The starting design is a 124-residue nanobody, modelled against a helical face of the Msr8512 protein from Mesorhizobium. Every structure and binding outcome here is a computer prediction, and none has been measured in an assay.

Target sequence: MTDSMLPILRQLHDADGDRARADILLRMPDAVVMTFHPVIDAACHRAGFEAGANFLAVRVSLSLAVRDGKGQPPAELAIVAEQFRIGMAEFSAGAS

Starting nanobody: QVQLVESGGGLVQAGGSLRLSCAASGRTSSILQLGWFRQAPGKEREFVAAIIWSFGRAYYADSVKGRFTISRDNAKNTVYLQMNSLKPEDTAVYYCAAIRAYSYNGERLIIYYWGQGTQVTVSS

A model of the two together, with the target as the first chain:
């Protein structure tokens, strides 16, 4: 097992301020989120970044949701995820 | 556990207004969204409006934009739905809904909680 940490996880750990954390979380690929969500969650909680932890919970829930017969996620969850993403993007850009 | 208590429903004429309230109690610190859904007889439950708690970001179904306004009182864990320019098509049972984060088998997930519903009837 390697000791190296993925650069984006290192960036999250070392981020200065919640706007930077939000930007990094927005950029994380889904595969990284699903593989490392306990590490990402811990980083959000250590920083007191509750919005980041909630964003993570929404992304994980969307990824795990059983798709319908057309391969679509539950519509209500997809809407929540999109609106949370927009809120995170506005926050990271300083527009909130 | 989260309990949701709706109030403010009733009978109103088309073009009129109503204001719904939903008070959340219990484990409210983990609520990440609070909002409203509605269900008319013989139809599926549909989204109306919600506030994402972390940002105070409100969003709406297209059918109610410009007529309905959702707002919150953080001190009381309460959301309000101001419904203006009501139409007969708005007739439904309105349900308050909360999204809460929780942990299951080491995963951080979300779950929905639902109120009992309050009837809104808009007569033409």

Residues are numbered sequentially along each chain, not by an antibody scheme. In CDR1, the binder's L32 rests on the target's N54, V58 and F84. In CDR2, I52, F55 and Y59 cover the target from I79 to F91, and R57 forms a salt bridge with its E90. CDR3 reaches the target's H37, D41 and A57 through residues 107 to 110, with the backbone of I110 hydrogen bonded to the target's S61.

Each candidate makes replacements in the binder and is compared with the baseline, the best design so far.

## Candidate 1: CDR2 and CDR3

Is predicted binding tighter or looser after S54Y, R57S and I110T? Looser, so the starting design remains the baseline.

Tyrosine at 54 still touches the target's A51 but drops serine's hydrogen bond to N54. Serine at 57 is too short to keep arginine's links to the target's Q83, I86 and E90. Threonine at 110 trades packing on the target's S61 for an added hydrogen bond to it. The lost CDR2 contacts may outweigh the gains, though no single replacement can be blamed.

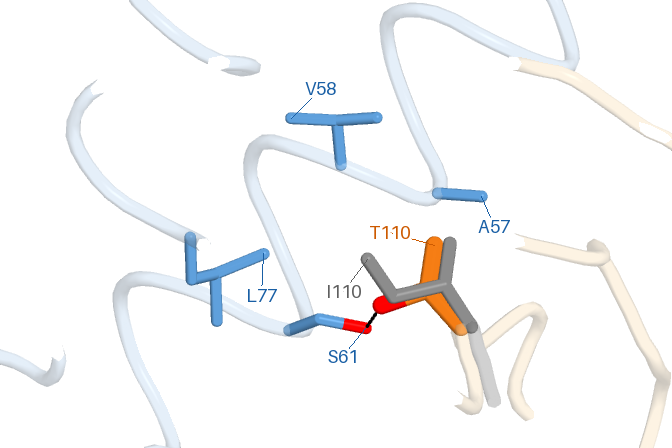
I110T beside the target's A57, V58, S61 and L77, with the old side chain gray, the new one orange and target residues blue. These views use one predicted model apiece and draw its polar contacts as dashes; the text counts only contacts that most of the models share.

## Candidate 2: CDR1 and CDR2

Do Q33F, F55N and R57Q give better predicted affinity than the baseline has? No, far poorer, and they are dropped.

The binder's Q33 only grazes the target's V80, whereas F55 lies on a largely nonpolar patch of A51, F84, G87, M88 and F91, and R57 pairs with E90. After the changes the binder cannot be placed reliably, so there are no trustworthy new contacts to explain the loss.

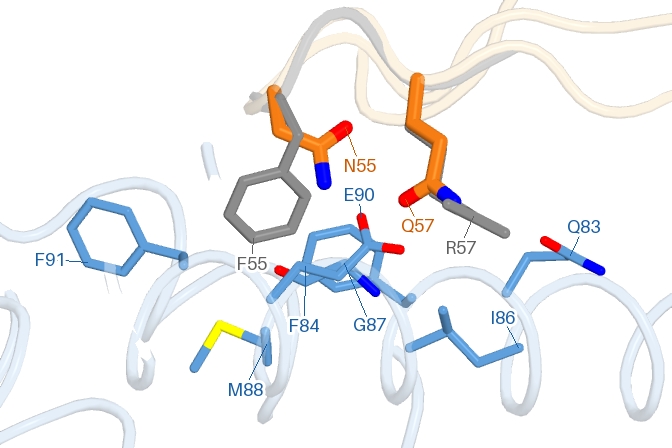
F55N and R57Q, laid onto the earlier design's pose, near the target's F84, G87, M88, E90 and F91.

## Candidate 3: position 107

Does predicted binding rise after E107V? Yes, it rises, and this becomes the baseline.

Both glutamate and valine lean on the target's H37 from CDR3. Valine may suit the spot because it covers the ring without bringing a charge to the interface. Contacts also shift farther away: the binder's Q33 and framework F47 engage the target's Q83, while R57 lets go of Q83 and I86. The gain belongs to this replacement, though its mechanism is uncertain.

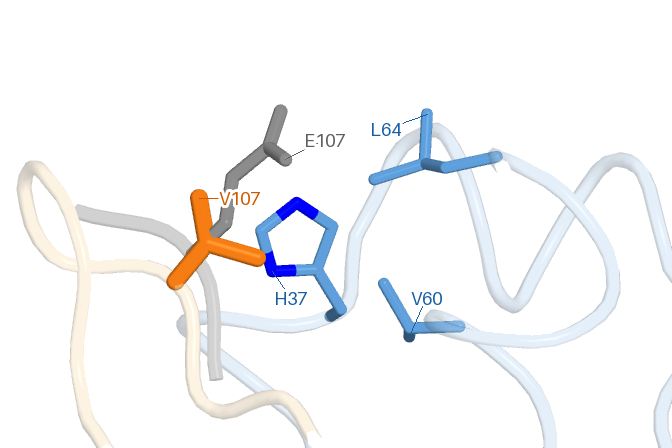
E107V beside the target's H37, V60 and L64.

## Candidate 4: positions 57, 110 and 112

Is modelled binding tighter or looser after R57D, I110L and Y112H? Much looser, and the baseline stands.

Aspartate at 57 puts a negative charge beside the target's E90, turning a salt bridge into a likely repulsion. Leucine at 110 keeps most of isoleucine's contacts but misses the target's L77. Histidine at 112 gives up tyrosine's packing and hydrogen bond at the target's E76. The charge conflict is a natural suspect, but it is not tested alone.

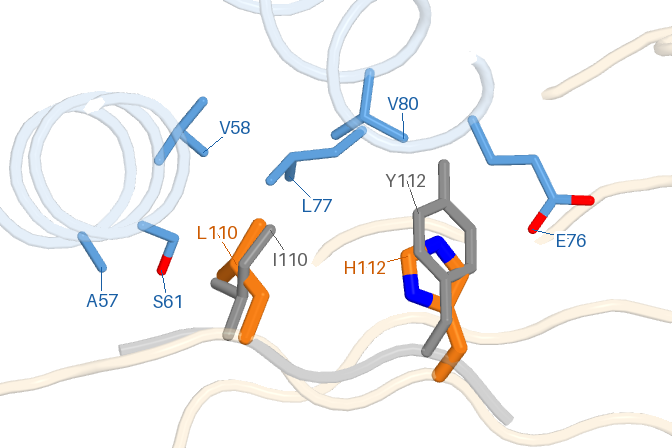
I110L and Y112H near the target's A57, V58, S61, E76, L77 and V80.

## Candidate 5: positions 55, 99 and 109

Do F55Y, I99A and L109V improve predicted affinity over the baseline? No, it is poorer, so none is kept.

Tyrosine at 55 holds only the target's A51, leaving G87, M88 and F91. In CDR3, alanine at 99 no longer reaches the target's V80, and valine at 109 keeps S61 but loses V60. Thinner nonpolar packing in several places at once plausibly explains the decline.

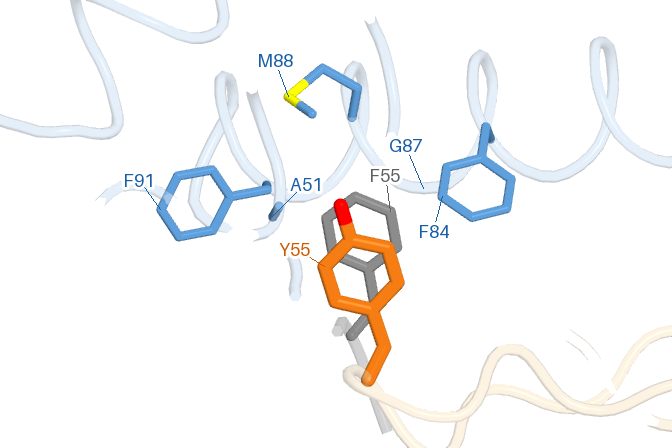
F55Y near the target's A51, F84, G87, M88 and F91.

## Candidate 6: two aromatic positions

Does computed binding rise after F55W and Y112N? No, it stays about flat, and the baseline is unchanged.

Tryptophan at 55 covers much of the same patch as phenylalanine, though not the target's F91. Asparagine at 112 merely brushes the target's E76, where tyrosine packs and bonds to the backbone. The tyrosine's contacts seem dispensable, unless the two changes offset each other.

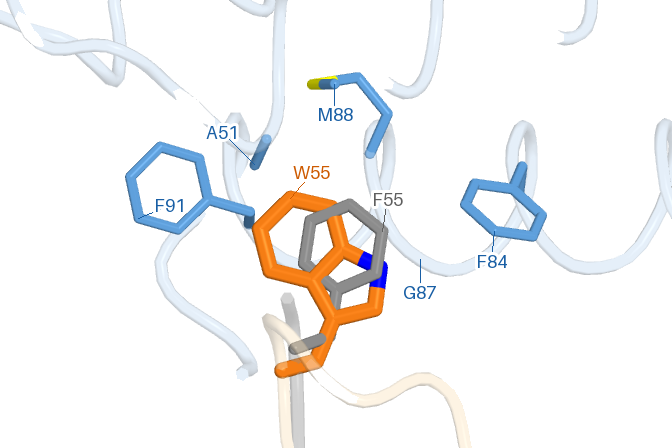
F55W near the target's A51, F84, G87, M88 and F91.

## Candidate 7: positions 33 and 110

Is predicted binding tighter or looser after Q33Y and I110V? Tighter, and both enter the baseline.

Tyrosine at 33 preserves glutamine's hydrogen bond to the target's Q83 and adds packing on V80, Q83 and F84. A ring with a polar tip suits that mixed surface. Valine at 110 sheds side-chain contact with the target's S61 and L77, but keeps A57, V58 and the backbone bond to S61. The extra packing may help, though the credit belongs to the pair.

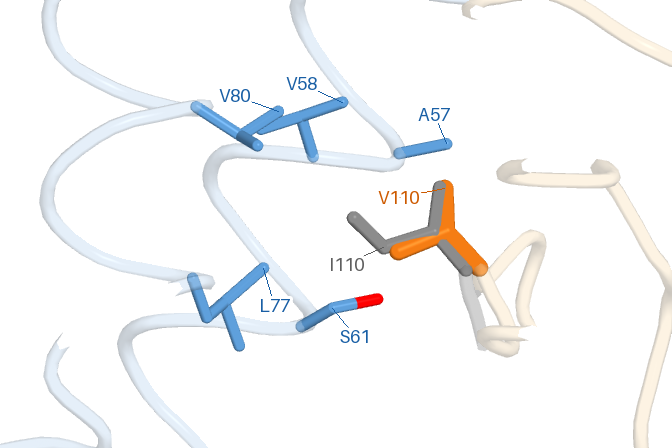
I110V near the target's A57, V58, S61, L77 and V80.

## Candidate 8: all three loops

Do L32I, A58T and Y112L give better predicted affinity than the baseline has? Yes, better, and all three are carried forward.

Isoleucine at 32 touches the target's N54 and F84, just as leucine does. Position 58 has no lasting contact either way. Leucine at 112 abandons tyrosine's hydrogen bonds to the backbone of the target's E76 and L77, and scarcely meets the target. The contacts do not explain this gain.

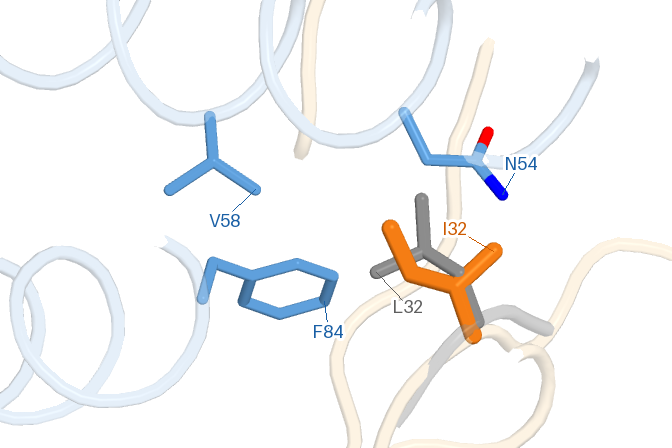
L32I beside the target's N54, V58 and F84.

## Candidate 9: positions 32, 52 and 55

Does modelled binding rise after I32T, I52L and F55K? No, it falls, and the baseline holds.

Threonine at 32 gains a hydrogen bond to the target's N54 but leaves F84. Leucine at 52 keeps the target's F84 and loses Q83. Lysine at 55 brings a charge to the nonpolar patch and only skims the target's F91. Together they probably remove more packing than the new bond repays.

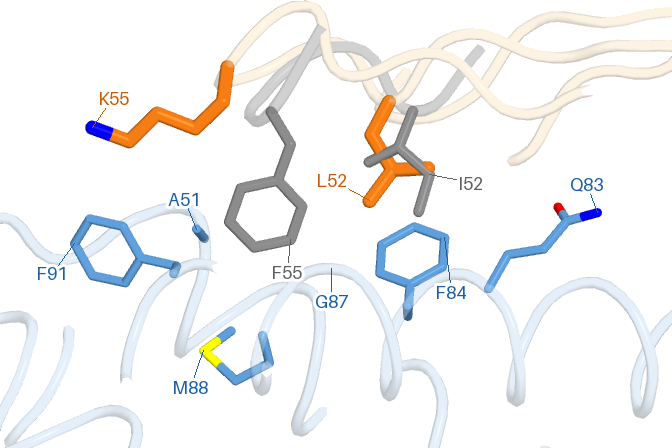
F55K and I52L near the target's A51, Q83, F84, G87, M88 and F91.

## Candidate 10: position 109

Is predicted binding tighter or looser after L109T? Neither, really, so leucine stays in the baseline.

By now this CDR3 residue makes only glancing contact with the target's A57, V60, S61 and L64, and threonine does the same. So loose a fit probably cares little about size or polarity.

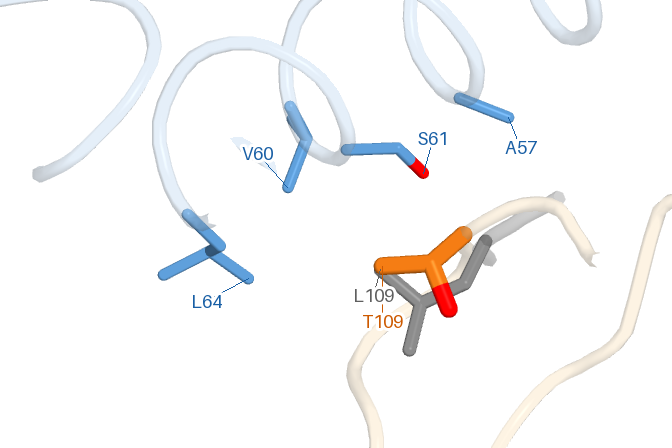
L109T near the target's A57, V60, S61 and L64.

## Candidate 11: positions 33 and 53

Do Y33Q and W53L improve computed affinity over the baseline? No, it is about equal, and neither is adopted.

Back at 33, glutamine keeps the hydrogen bond to the target's Q83 and now packs on V80 and F84 too. Neither side chain at 53 settles against the target. Glutamine can apparently do much of tyrosine's job, which cautions against crediting the ring alone for the gain in candidate 7.

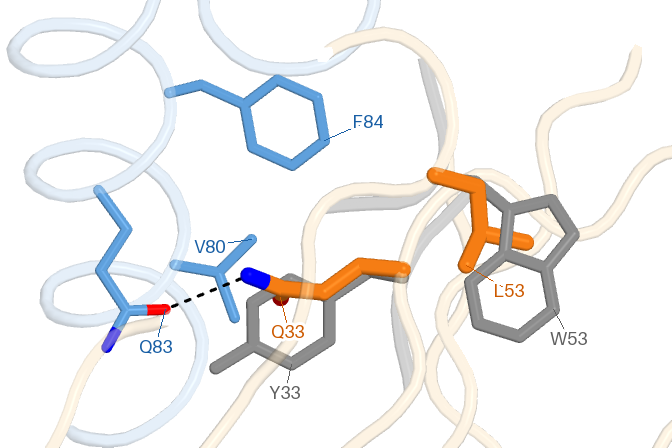
Y33Q and W53L, shown with the target's V80, Q83 and F84.

## Candidate 12: position 59

Does predicted binding rise after Y59Q? No, it stays about level, and the baseline keeps tyrosine.

This CDR2 tyrosine bonds to the backbone of the target's Q83 and G87 and packs on Q83 and I86. Glutamine retains only the packing on Q83, while the binder's R57 picks up the target's G87. Hydrogen bonds that look useful may add little when water can replace them.

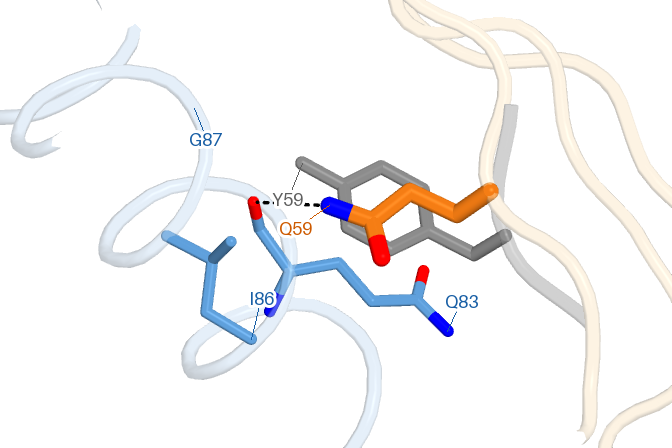
Y59Q beside the target's Q83, I86 and G87.

## Candidate 13: positions 53, 100 and 109

Is modelled binding tighter or looser after W53I, R100S and L109T? Tighter, and the three form the new baseline.

Positions 53 and 100 have no persistent target contact before or after, and 109 remains peripheral. The binder's R108 gains a hydrogen bond to the backbone of the target's A53 while leaving A57. Since L109T alone changes little, the gain probably involves 53 or 100, perhaps through loop shape. Their contacts offer no explanation.

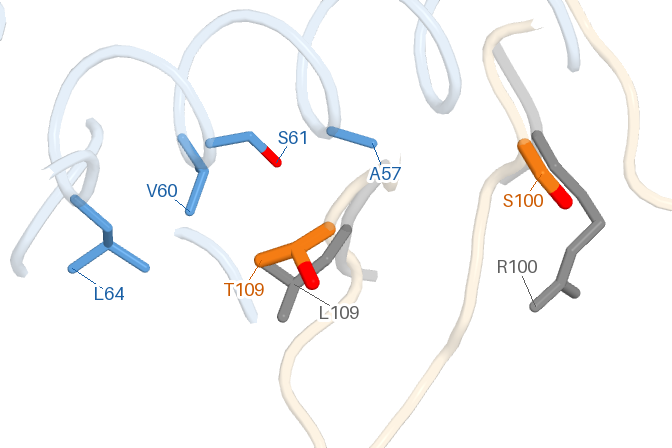
L109T and R100S, shown with the target's A57, V60, S61 and L64.

## Candidate 14: two acidic side chains

Do S54D and Y59E give better predicted affinity than the baseline has? No, about equal, and they are set aside.

Aspartate at 54 keeps serine's contact with the target's A51 and adds packing and a hydrogen bond at N54. Glutamate at 59 still rests on the target's Q83 but lacks tyrosine's other contacts. The changes may cancel, or each may matter little.

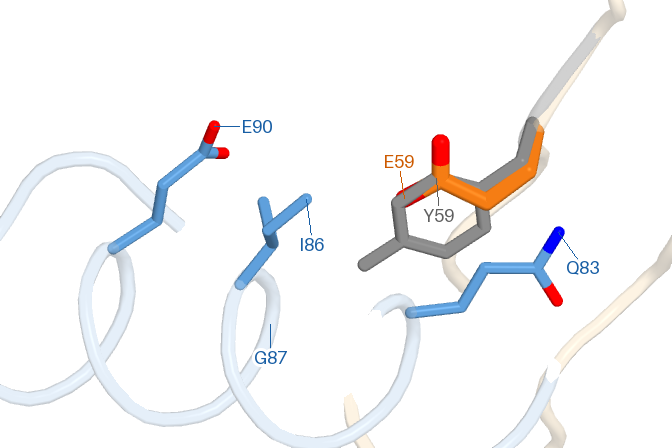
Y59E near the target's Q83, I86, G87 and E90.

## Candidate 15: positions 54, 55 and 110

Does computed binding rise after S54V, F55Y and V110N? No, it falls sharply, and the baseline remains.

Valine at 54 adds contact with the target's N54. Tyrosine at 55 loses the target's F91 but packs on F84 and bonds to its backbone. Asparagine at 110 bonds to the backbone of the target's A57, yet forfeits valine's packing on A57 and V58 and the backbone bond to S61. A polar group on that nonpolar spot is a plausible cause, although the other replacements may contribute.

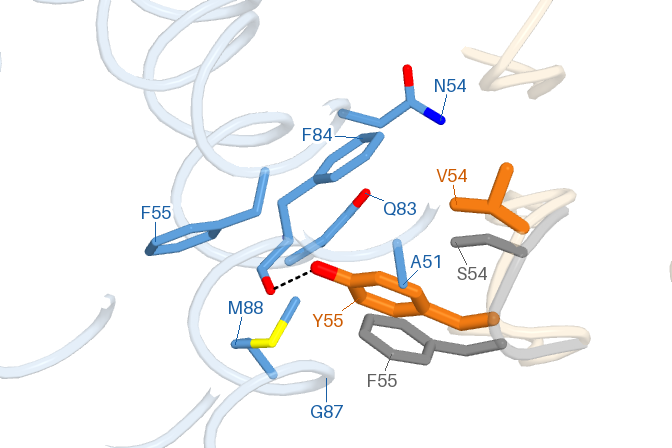
F55Y and S54V near the target's A51, N54, Q83, F84, G87 and M88.

## Candidate 16: position 57

Is predicted binding tighter or looser after R57Q? Neither, really, so arginine stays.

Glutamine exchanges the salt bridge to the target's E90 for a hydrogen bond and also rests on G87. A neutral partner seems sufficient here, which suggests that the steep loss in candidate 2 involves its other replacements.

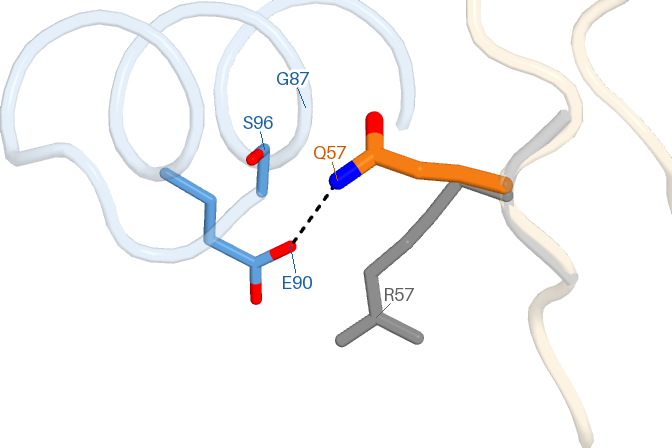
R57Q near the target's G87, E90 and S96.

## Candidate 17: positions 54 and 59

Do S54T and Y59L improve modelled affinity over the baseline? No, it is about equal, and neither is retained.

Threonine at 54 keeps the target's A51, reaches F84 and hydrogen bonds to N54. Leucine at 59 packs only on the target's Q83, as glutamine and glutamate do. That shared contact may be all this position needs to supply.

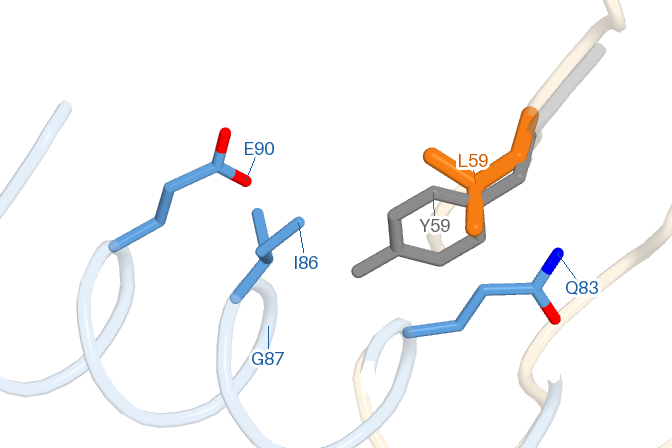
Y59L near the target's Q83, I86, G87 and E90.

## Candidate 18: position 55

Does predicted binding rise after F55G? No, it stays about flat, and the baseline keeps phenylalanine.

Glycine removes the side chain and its packing on the target's A51, G87, M88 and F91. The binder's R57 gains packing on the target's G87 and E90, which may partly compensate. The ring is therefore not essential in this design. The earlier losses with asparagine, tyrosine or lysine here could reflect an unwelcome polar group, or simply the accompanying replacements.

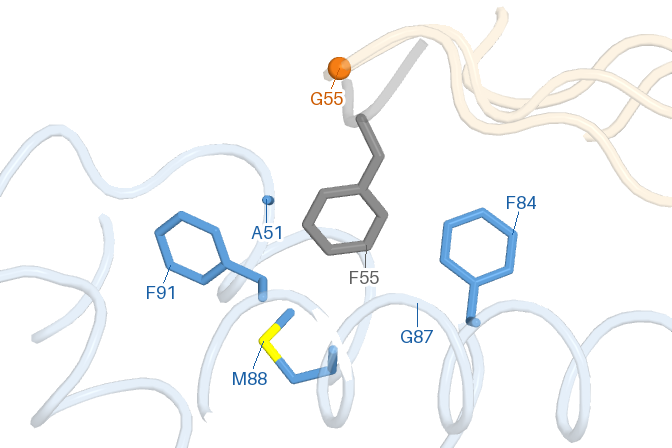
F55G near the target's A51, F84, G87, M88 and F91.

## The resulting design

Candidate 13 is the best overall, with a confidently modelled interface and predicted binding far better than the starting design's. It carries L32I, Q33Y, W53I, A58T, R100S, E107V, L109T, I110V and Y112L.

Final nanobody: QVQLVESGGGLVQAGGSLRLSCAASGRTSSIIYLGWFRQAPGKEREFVAAIIISFGRTYYADSVKGRFTISRDNAKNTVYLQMNSLKPEDTAVYYCAAISAYSYNGVRTVILYWGQGTQVTVSS

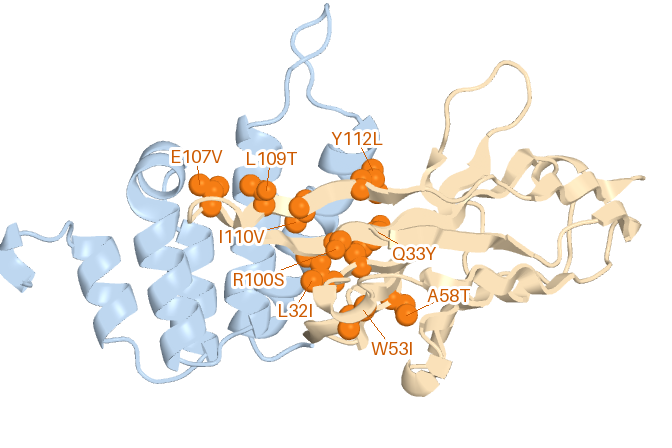
The whole final complex, with the target pale blue, the binder pale orange and side chains that differ from the start as orange spheres.

## What this target wants

The predictions favor broad packing on the target's V80, Q83 and F84. The binder supplies it with isoleucines at 32, 52 and 99, framework F47, and a residue at 33 that also hydrogen bonds to Q83, either tyrosine or glutamine. In CDR3 they favor valine over glutamate at 107, against the target's H37, the only gain traced to one replacement. At 110 they favor a branched nonpolar residue such as valine, covering the target's A57 and V58 with its backbone bonded to S61.

Other positions allow more freedom. Arginine or glutamine at 57 can partner the target's E90. Serine, threonine or aspartate fits at 54, and phenylalanine, tryptophan or even glycine at 55. Positions 59 and 109 accept varied side chains, and 112 need not be aromatic.

The predictions argue against a negative charge at 57, polar residues at 110, tyrosine, asparagine or lysine at 55, and thinning the packing at 32, 52 or 99. Each warning comes from combined replacements, so none is established on its own.